# Reading a Binder Interface on a Polysaccharide Deacetylase Family Protein

The target is a polysaccharide deacetylase family protein from Actinomycetes, possibly one domain of it. The binder is a 72-residue minibinder.

Target sequence: MAATFFLTGKWVEQYPEVTRRLAASPNFELANHTYGHLAFTGDCYGLPRIERRKMTGDVADTFDIVAGYGGRQTRYFRFPGLCHDRTALAELAPLGLTVVDGDVVSGDPFATAWRPIVRAVLDNVRPGSVIVLHVTEANAPMTDEALPHILAGLAERGLEPAALSEVLGTA

Starting binder sequence: MAEDESEEYDPELGVTLFRILGVPPLPPDHGPAGERARVTVEVDPADEERVLRYARLIAEAAAEVRRALARR

Modelled complex:
Amino acid sequence: MAATFFLTGKWVEQYPEVTRRLAASPNFELANHTYGHLAFTGDCYGLPRIERRKMTGDVADTFDIVAGYGGRQTRYFRFPGLCHDRTALAELAPLGLTVVDGDVVSGDPFATAWRPIVRAVLDNVRPGSVIVLHVTEANAPMTDEALPHILAGLAERGLEPAALSEVLGTA
Amino acid sequence: MAEDESEEYDPELGVTLFRILGVPPLPPDHGPAGERARVTVEVDPADEERVLRYARLIAEAAAEVRRALARR
């Protein structure tokens, strides 16, 4: 498997055909990025905040939505903006999910040029690194240009693009 | 464009420790498959063509590296 896709439930409901194509591919696994991409903390990059009482339902519903597509299902979850605190973690703990941060964050949502995105990844990437990329309207032109250069740089370094489960698996 | 022109760049975004809620940190990859980098893609909101392009490019890149390693 070459990558893990963190999907919002809202996006999946809007694009069922694309979701089905990702789920059918042996190259990808699917993970949870909340239903509505709301912040689970205060002060999270200006994102609107979810009510505490809605956190568990938001995440649980998104697992159910994605599960309907089959394919390589995961219990992986990533917070919007990587923003989490003790309260949000406690609310989600009963769901038995794996919270995934990242150790090589591209900075692509905030970039005004594509070359800094490439450098943020390639200057920091090591064997086993977790690279964070985004496909969003906010960063579309810069990340779209950066991606082929990032992938070429991984190839030059002999680093195979892999899904989280390729390394999160039990020894 | 110089790398220090990104005024919106969060310095903490350059390095983030991997964390797993309720489980130990990820072990290093010690498998015989050699060197790997995990690629994670967050999607919201985006059009379908961009997502499919990312998926295709990443899968092609993984296959190319795998073929190159197999020749060694």
């Amino acid at each position: 498997m070459a990558a893990t896709f963190f999907l919002t439930g809202k996006w999946v409901e809007q694009y069922p055909e694309v979701t089905r194509r990702l789920a059918a591919s042996p190259n990808f696994e699917l993970a949870n990025h909340t239903y509505g991409h709301l912040a689970f903390t205060g002060d999270c990059y200006g994102l609107p905040r979810i009510e505490r009482r809605k956190m568990t339902g938001d995440v649980a519903d998104t697992f159910d939505i994605v599960a309907g597509y089959g394919g390589r299902q995961t219990r992986y979850f990533r917070f919007p903006g990587l923003c989490h605190d003790r309260t949000a973690l406690a609310e989600l703990a009963p769901l038995g999910l794996t919270v995934v941060d990242g150790d090589v964050v591209s900075g692509d949502p905030f970039a005004t040029a594509w070359r800094p995105i490439v450098r943020a990844v390639l200057d920091n990437v090591r064997p086993g690194s977790v690279i964070v990329l985004h496909v969003t309207e906010a960063n579309a032109p810069m990340t779209d240009e950066a991606l082929p250069h990032i992938l070429a740089g991984l190839a030059e370094r002999g680093l195979e693009p892999a899904a989280l489960s390729e390394v999160l698996g039990t020894a | 464009m110089a790398e220090d022109e990104s005024e919106e760049y969060d310095p903490e975004l350059g390095v983030t420790l991997f964390r797993i809620l309720g489980v130990p940190p990820l072990p290093p990859d010690h498998g015989p498959a050699g060197e790997r980098a995990r690629v994670t893609v967050e999607v919201d909101p985006a059009d379908e063509e961009r997502v499919l392009r990312y998926a295709r490019l990443i899968a092609e890149a993984a296959a190319e590296v795998r073929r190159a390693l197999a020749r060694r």

## The site

Structures and outcomes alike are computed: a model generates each interface and its binding effect is predicted from that, so nothing here is measured, and real binding remains unknown.

In the starting design, binder strand 4 (residues 36 to 44) pairs with target strands near Thr4 to Phe6 and Ser129 to Val135. Binder helix 1 covers nonpolar target residues such as Phe28 and Leu151, with acidic Asp144 and Glu160 nearby. Each mutant below is compared with the current lead, which at first is the starting design.

## The 29 loop, the helix and the turn before it

What happens with the edit aspartate 29 to methionine, in a binder loop where the aspartate has no steady target contact?

Prediction: predicted affinity hardly changes, and the current lead stays. Met29 now packs on target Glu166, Val167 and Gly169, while binder Phe18 loses Val130. These shifts may roughly cancel.

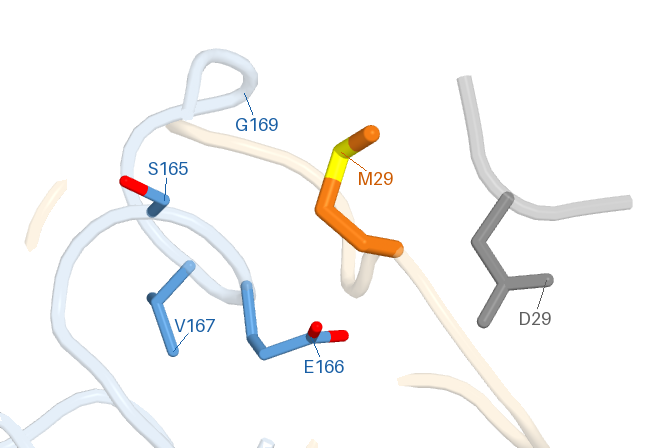
Aspartate 29 to methionine, with the old side chain gray, the new one orange and target Ser165, Glu166, Val167 and Gly169 blue, the old binder laid onto the new pose. Throughout, dashed lines are the polar contacts of just the one model drawn; some don't hold up in repeat predictions, and the text doesn't count them.

Now two helix edits together: alanine 55 to phenylalanine and alanine 62 to tyrosine. Ala55 packs on target Phe5 and Phe28, Ala62 on Ala2 and Pro161. Is there room for large aromatics?

Prediction: predicted affinity decreases sharply, so the lead is unchanged. The model cannot place the mutant reliably, which leaves no contacts to interpret. Excess bulk is a plausible cause, but the edits cannot be separated.

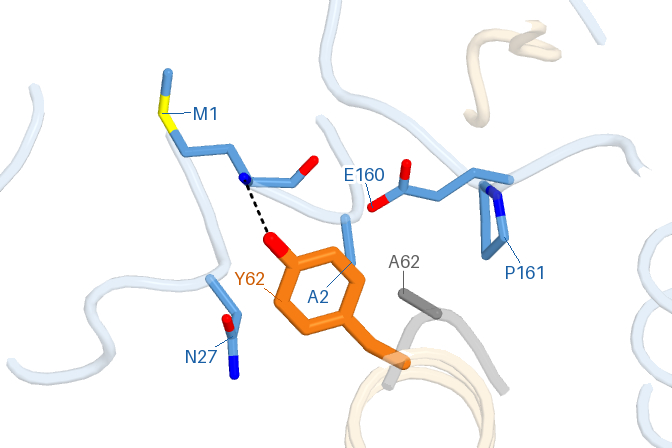
Alanine 62 to tyrosine, near target Met1, Ala2, Asn27, Glu160 and Pro161.

Next come tyrosine 9 to phenylalanine and alanine 46 to proline. Tyr9 only brushes target Gly107 and Phe110. Ala46, in the turn before the helix, packs on Val135 and hydrogen-bonds to Trp11 through its backbone. Does the pair help?

Prediction: predicted affinity decreases, and the mutant is set aside. Phe9 has no steady contact, Pro46 makes a backbone hydrogen bond to Tyr15 instead, and Arg50 also leaves Val135. Lost nonpolar packing on Val135 may contribute, though the pair hides each edit's share.

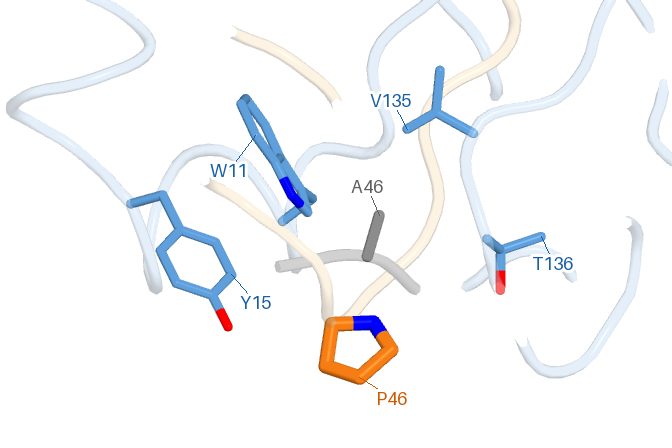
Alanine 46 to proline, near target Trp11, Tyr15, Val135 and Thr136.

Leucine 57 to valine trims a helix side chain that packs on target Leu147. Does the smaller residue suffice?

Prediction: it costs predicted affinity, which decreases, and the lead holds. Val57 touches both Leu147 and Leu151, and Arg53 trades a hydrogen bond to the backbone of Asp144 for a salt bridge with it. The contacts do not explain the drop; less buried nonpolar surface is one possibility.

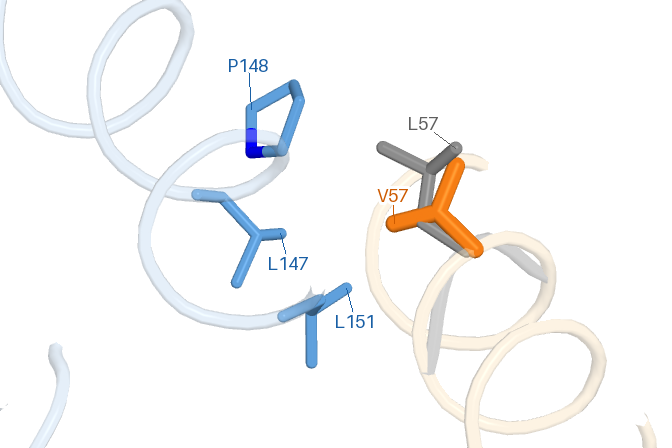
Leucine 57 to valine, near target Leu147, Pro148 and Leu151.

## The helix end and the neighboring loops

Consider leucine 26 to isoleucine with alanine 62 to leucine. Leu26 packs on target Leu168, and Ala62 on Ala2 and Pro161. Which way does the balance tip?

Prediction: neither way, as predicted affinity stays about level and the lead is kept. Ile26 loses its steady contact, while Leu62 keeps both partners and adds Glu160. Val41 gains Val135, but Arg50 drops a hydrogen bond to the backbone of Thr136. Gains and losses may offset.

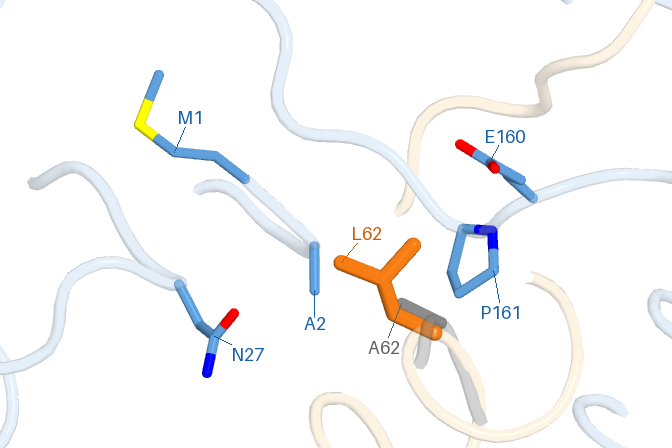
Alanine 62 to leucine, near target Met1, Ala2, Asn27, Glu160 and Pro161.

One helix position earlier, alanine 61 packs on target Leu151. Would alanine 61 to methionine hold it better?

Prediction: predicted affinity decreases, leaving the lead in place. Met61 still packs only on Leu151, while Phe18 loses Val130 and Ala62 loses Ala2. The extra bulk may simply fit poorly.

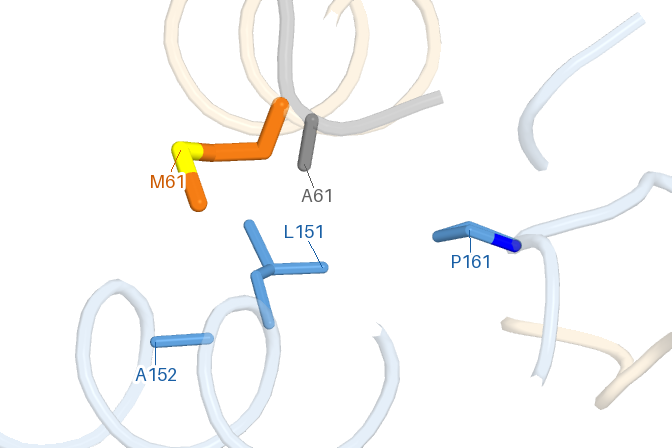
Alanine 61 to methionine, near target Leu151, Ala152 and Pro161.

Leucine 21 to isoleucine is joined by alanine 37 to serine. Leu21 packs on target Leu89 and Val99; Ala37, on strand 4, pairs backbone to backbone with Glu160 and Ala162. Can both changes be absorbed?

Prediction: with this mutant, predicted affinity decreases, and the lead does not move. The pose shifts, Ile21 has no steady contact, and Ser37 keeps its backbone pairing. Ile20 gains Val130 as Phe18 loses it. Losing leucine's nonpolar packing fits the result, but does not prove which edit matters.

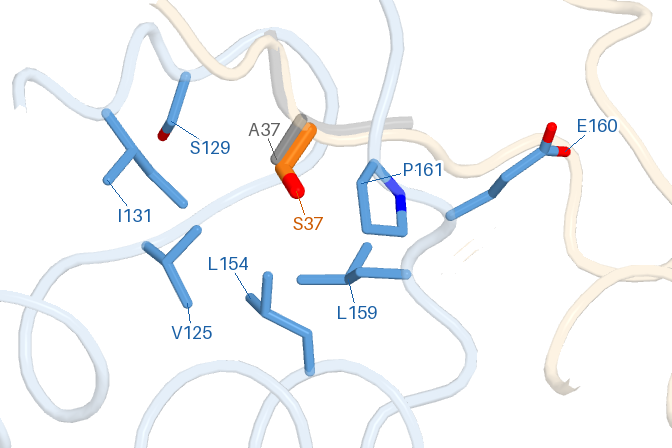
Alanine 37 to serine, near target Val125, Ser129, Ile131, Leu154, Leu159, Glu160 and Pro161.

Near the helix end, arginine 66 packs on target Glu160 and forms a salt bridge with it. What does arginine 66 to lysine do?

Prediction: very little; predicted affinity is about the same, and the lead remains. Lys66 still packs on Glu160, though without the salt bridge. Elsewhere, Val41 gains Val135, Phe18 loses Val130, and Arg50 swaps packing on Ala140 for a hydrogen bond to its backbone. The retained positive charge beside an acidic residue probably helps.

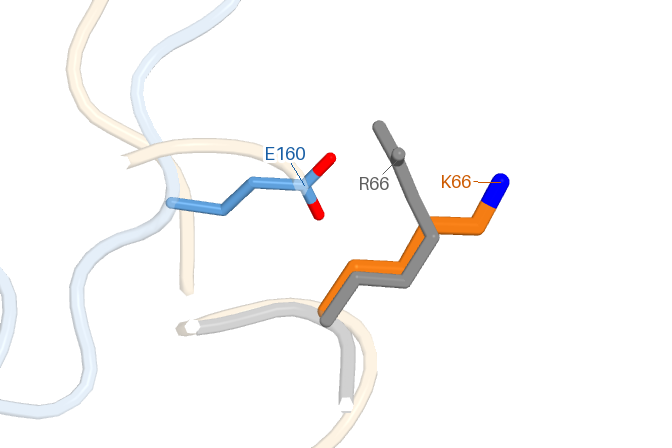
Arginine 66 to lysine, near target Glu160.

## The leucine 89 patch, the helix and the paired strand

Proline 25, on binder strand 3, has no steady target contact. Does proline 25 to isoleucine find one?

Prediction: predicted affinity increases, and this mutant becomes the current lead. The pose shifts, and Ile25 packs on target Leu89 and Val99. Leu21 gains Arg86 and Ala90, Val23 gains Leu89, and Phe18 gives up Val130 and Leu168. A larger nonpolar contact around Leu89 is the likely reason.

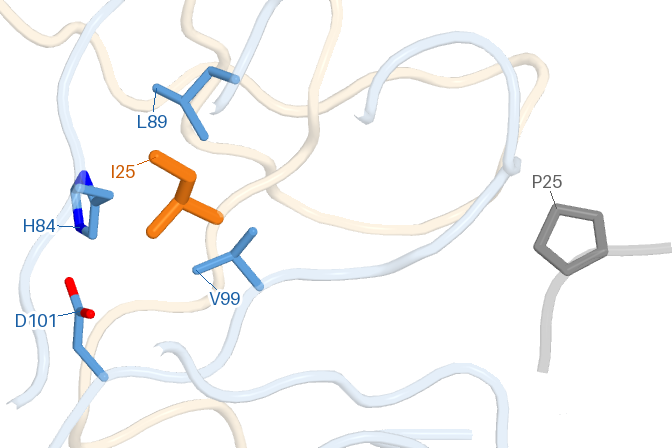
Proline 25 to isoleucine, near target His84, Leu89, Val99 and Asp101, the old binder laid onto the new pose.

In this lead, helix residue Ala55 packs on target Phe28. Is alanine 55 to valine a modest enough enlargement?

Prediction: predicted affinity decreases, so the lead carries on unchanged. Val55 packs on Phe5 and Phe28, Tyr54 gains a hydrogen bond to the backbone of Thr143, and Ile58 gains Phe28; only Val41's packing on Val135 goes. The contacts do not account for the drop, though tight space around residue 55 could.

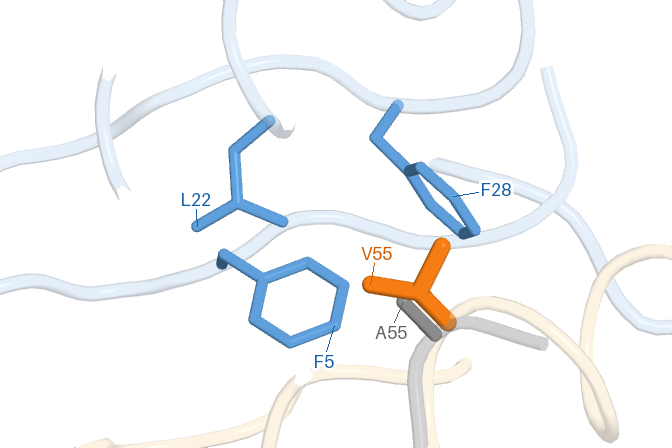
Alanine 55 to valine, near target Phe5, Leu22 and Phe28.

On strand 2, isoleucine 20 packs on target Leu89. How much does isoleucine 20 to valine matter?

Prediction: hardly at all, with predicted affinity about unchanged and the lead retained. Val20 still packs on Leu89, and Ala46 gains a backbone hydrogen bond to Tyr15. Both side chains are nonpolar and similar in size, which probably explains the tolerance.

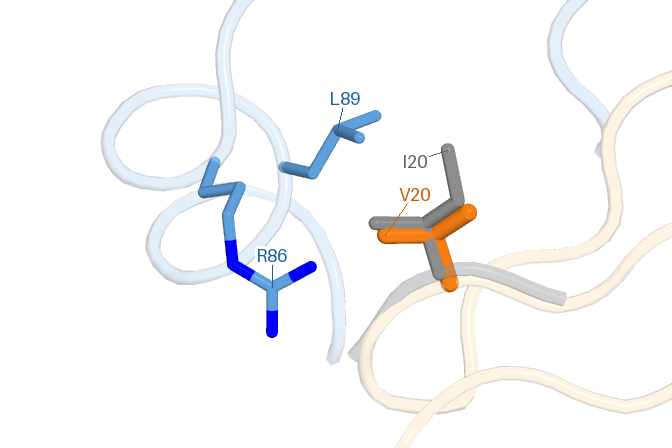
Isoleucine 20 to valine, near target Arg86 and Leu89.

Proline 32 to arginine and valine 41 to methionine arrive together. Pro32 only grazes target Val167. Val41 pairs through its backbone with Thr4 and Phe6 and packs on Phe5 and Val135. What does the pair do?

Prediction: predicted affinity increases, and both edits enter the current lead. Arg32 merely grazes Pro127 and Gly128. Met41 keeps its pairing and packs on Phe5, Leu133, His134 and Val135. Arg53 now has a salt bridge with Asp144 in place of its backbone hydrogen bond, while Asp44 loses His37 and Leu57 loses Leu147. Methionine's broader packing is a likely contributor, but the edits are not isolated.

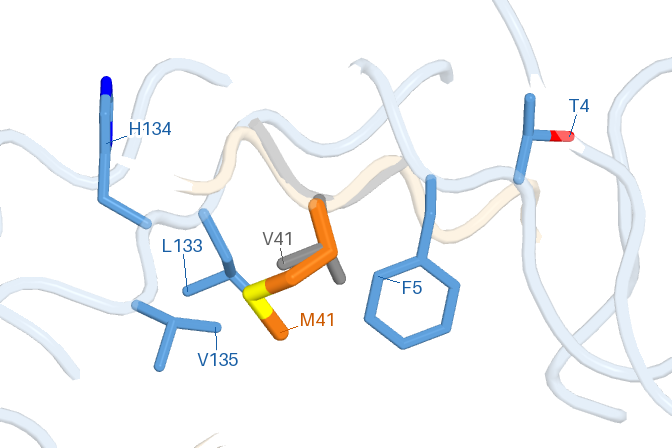
Valine 41 to methionine, near target Thr4, Phe5, Leu133, His134 and Val135.

## The end of strand 4 and the turn

Ala46 packs on target Val135. Does alanine 46 to leucine strengthen that contact?

Prediction: no, predicted affinity decreases and the lead stands. Leu46 packs on Glu137 instead. Val51 gains Leu22, but Asp4 loses its salt bridge with Arg86, Arg36 its packing on Glu160, and Pro45 its backbone pairing with Glu137. Trading a nonpolar partner for a charged one may be part of the cost.

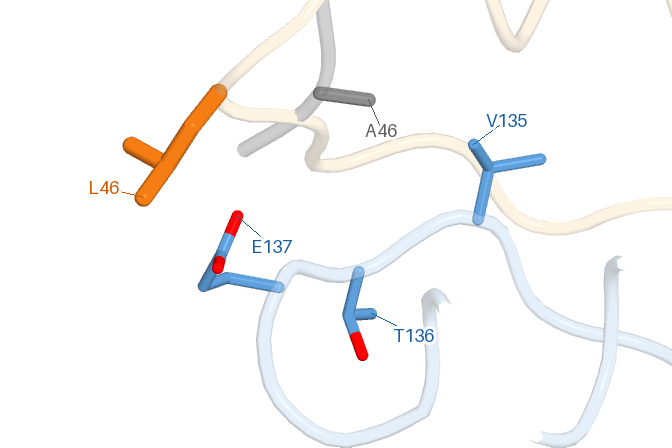
Alanine 46 to leucine, near target Val135, Thr136 and Glu137.

Valine 43 packs on target Phe5, Leu7, Trp11 and Val135, and pairs with Phe6 through its backbone. Threonine is close in size but polar, so what does valine 43 to threonine do?

Prediction: predicted affinity decreases sharply, and the lead is untouched. Thr43 keeps the pairing, Leu7 and Trp11, but loses Phe5 and Val135. Arg50 gains packing on Asp144, and Val15 loses Leu168. A polar group in this nonpolar pocket is the probable problem.

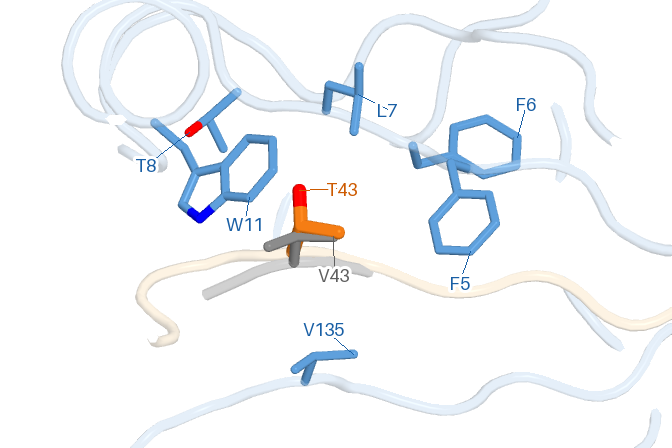
Valine 43 to threonine, near target Phe5, Phe6, Leu7, Thr8, Trp11 and Val135.

Pro45 pairs through its backbone with target Glu137. Can proline 45 to aspartate work beside that acidic residue?

Prediction: predicted affinity increases, and the mutant becomes the current lead. Asp45 keeps the pairing, despite like charges sitting close. His30 gains packing on Val130 and a hydrogen bond to the backbone of Gly128, and Val43 adds backbone pairing with Thr8. Val15 loses Leu168, Arg50 loses Ala140 and Ala59 loses Phe28. The local contacts do not explain the gain; those formed elsewhere may.

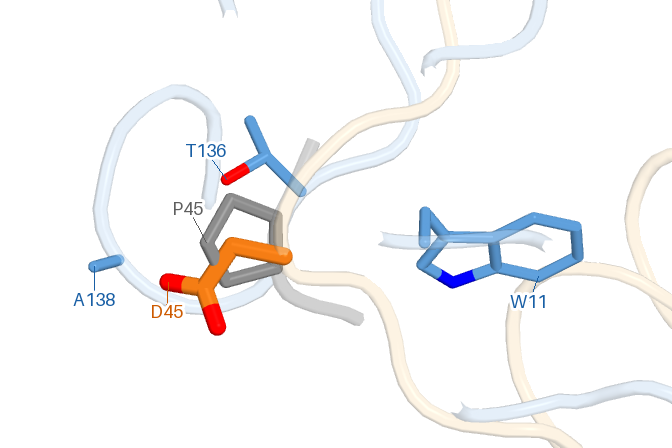
Proline 45 to aspartate, near target Trp11, Thr136 and Ala138.

## Strands 3 and 4, then the helix

Valine 23 to glycine is paired with valine 39 to leucine. Val23 packs on target Leu89 and Ala93. Val39 packs on Ala3 and Pro161, and pairs through its backbone with Thr4 and Ala162. What follows?

Prediction: predicted affinity decreases, and the lead is kept. The pose shifts. Gly23 only grazes Asp103, while Leu39 keeps its pairing and Ala3 but exchanges Pro161 for Ile131. Phe18 gains Val100 and Leu168, and Arg36 a hydrogen bond to the backbone of Glu166; Asp4 and Leu21 lose Arg86, and Ile20 loses Leu89. Glycine has no side chain to cover Leu89, a plausible cause that the pairing leaves unproven.

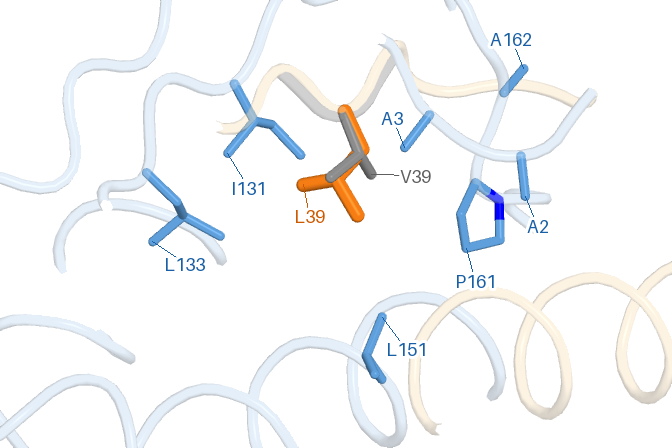
Valine 39 to leucine, near target Ala2, Ala3, Ile131, Leu133, Leu151, Pro161 and Ala162.

Tyrosine 54 packs on target Val135, Thr143, Asp144 and Leu147, and hydrogen-bonds to both the side chain and backbone of Asp144. How much is lost with tyrosine 54 to asparagine?

Prediction: predicted affinity stays about the same, and the lead does not change. Asn54 keeps Leu147 and a hydrogen bond to Asp144. Arg50 gains hydrogen bonds to the backbones of Thr136 and Ala140, and Arg36 packs on Glu166. Val43 and Val51 lose Val135, and Arg53 loses its salt bridge with Asp144. The polar contacts kept and gained may compensate.

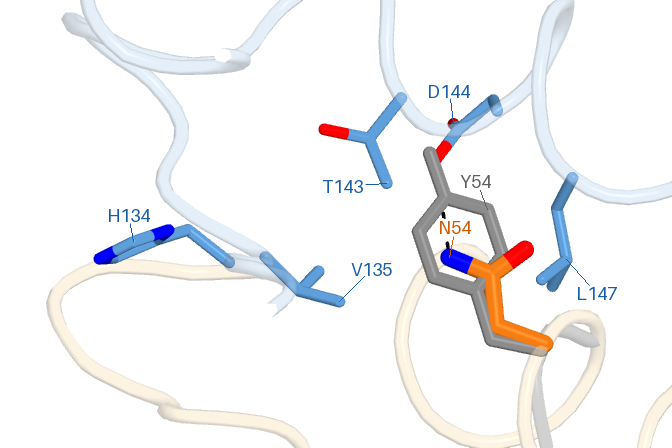
Tyrosine 54 to asparagine, near target His134, Val135, Thr143, Asp144 and Leu147.

Ala61 packs on target Leu151 from within the helix. What does alanine 61 to proline do there?

Prediction: predicted affinity decreases, and the lead survives. Pro61 leaves Leu151 and only grazes Met1. Leu57 gains Pro148 and Ile58 pairs with Met1 through its backbone, but Arg56 sits near like-charged Arg21, Arg36 loses its salt bridge with Glu160 and a hydrogen bond to the backbone of Val167, and Ala59 loses Asn27. Proline commonly disturbs helices, which may be the reason.

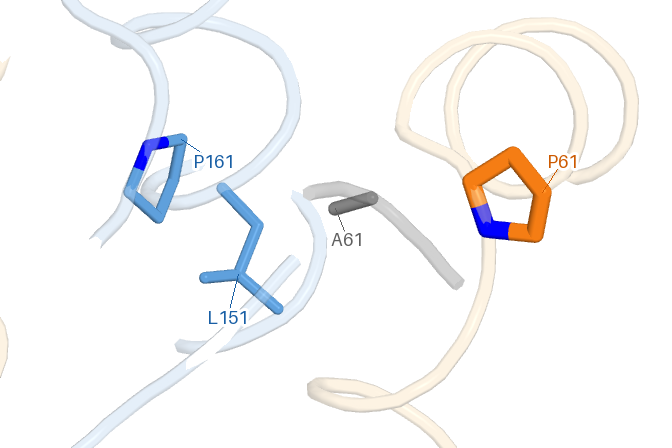
Alanine 61 to proline, near target Leu151 and Pro161.

The overall best design carries isoleucine 25, arginine 32, methionine 41 and aspartate 45, and its predicted affinity is far higher than the starting design's.

Final binder sequence: MAEDESEEYDPELGVTLFRILGVPILPPDHGRAGERARVTMEVDDADEERVLRYARLIAEAAAEVRRALARR

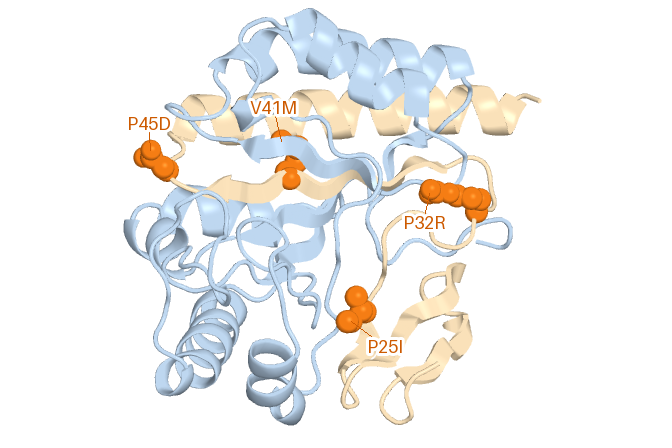
The whole final complex, with the target pale blue, the binder pale orange and the side chains that differ from the start shown as orange spheres.

## What this target wants from a binder

The predictions favor a strand that pairs with both target strands, at binder residues 36 to 44, with nonpolar side chains facing the target core. Position 43 should stay nonpolar: valine suits Phe5, Leu7, Trp11 and Val135, and threonine does not. Methionine at 41 looks favorable, though it was tried only alongside arginine 32.

Around target Leu89 and Val99, isoleucine at 25 is favored. Valine or isoleucine serves at 20. Keeping leucine at 21 and valine at 23 seems prudent, but their replacements were tested only in pairs.

On the helix, keep alanine at 55 and 61, since larger residues at either spot come with losses, and avoid proline at 61. Leucine at 57 is preferred to valine. Position 62 may accept leucine, judging from a paired test. In the turn, alanine at 46 is the safer choice, and aspartate at 45 is favored for reasons the contacts leave unclear.

Charge matters at the rim. A positive residue at 66 suits Glu160, whether arginine or lysine. Arg50 and Arg53 can face Asp144, and Glu42 can face Arg78, though none of these was varied. Positions 29 and 54 appear tolerant of the changes tried.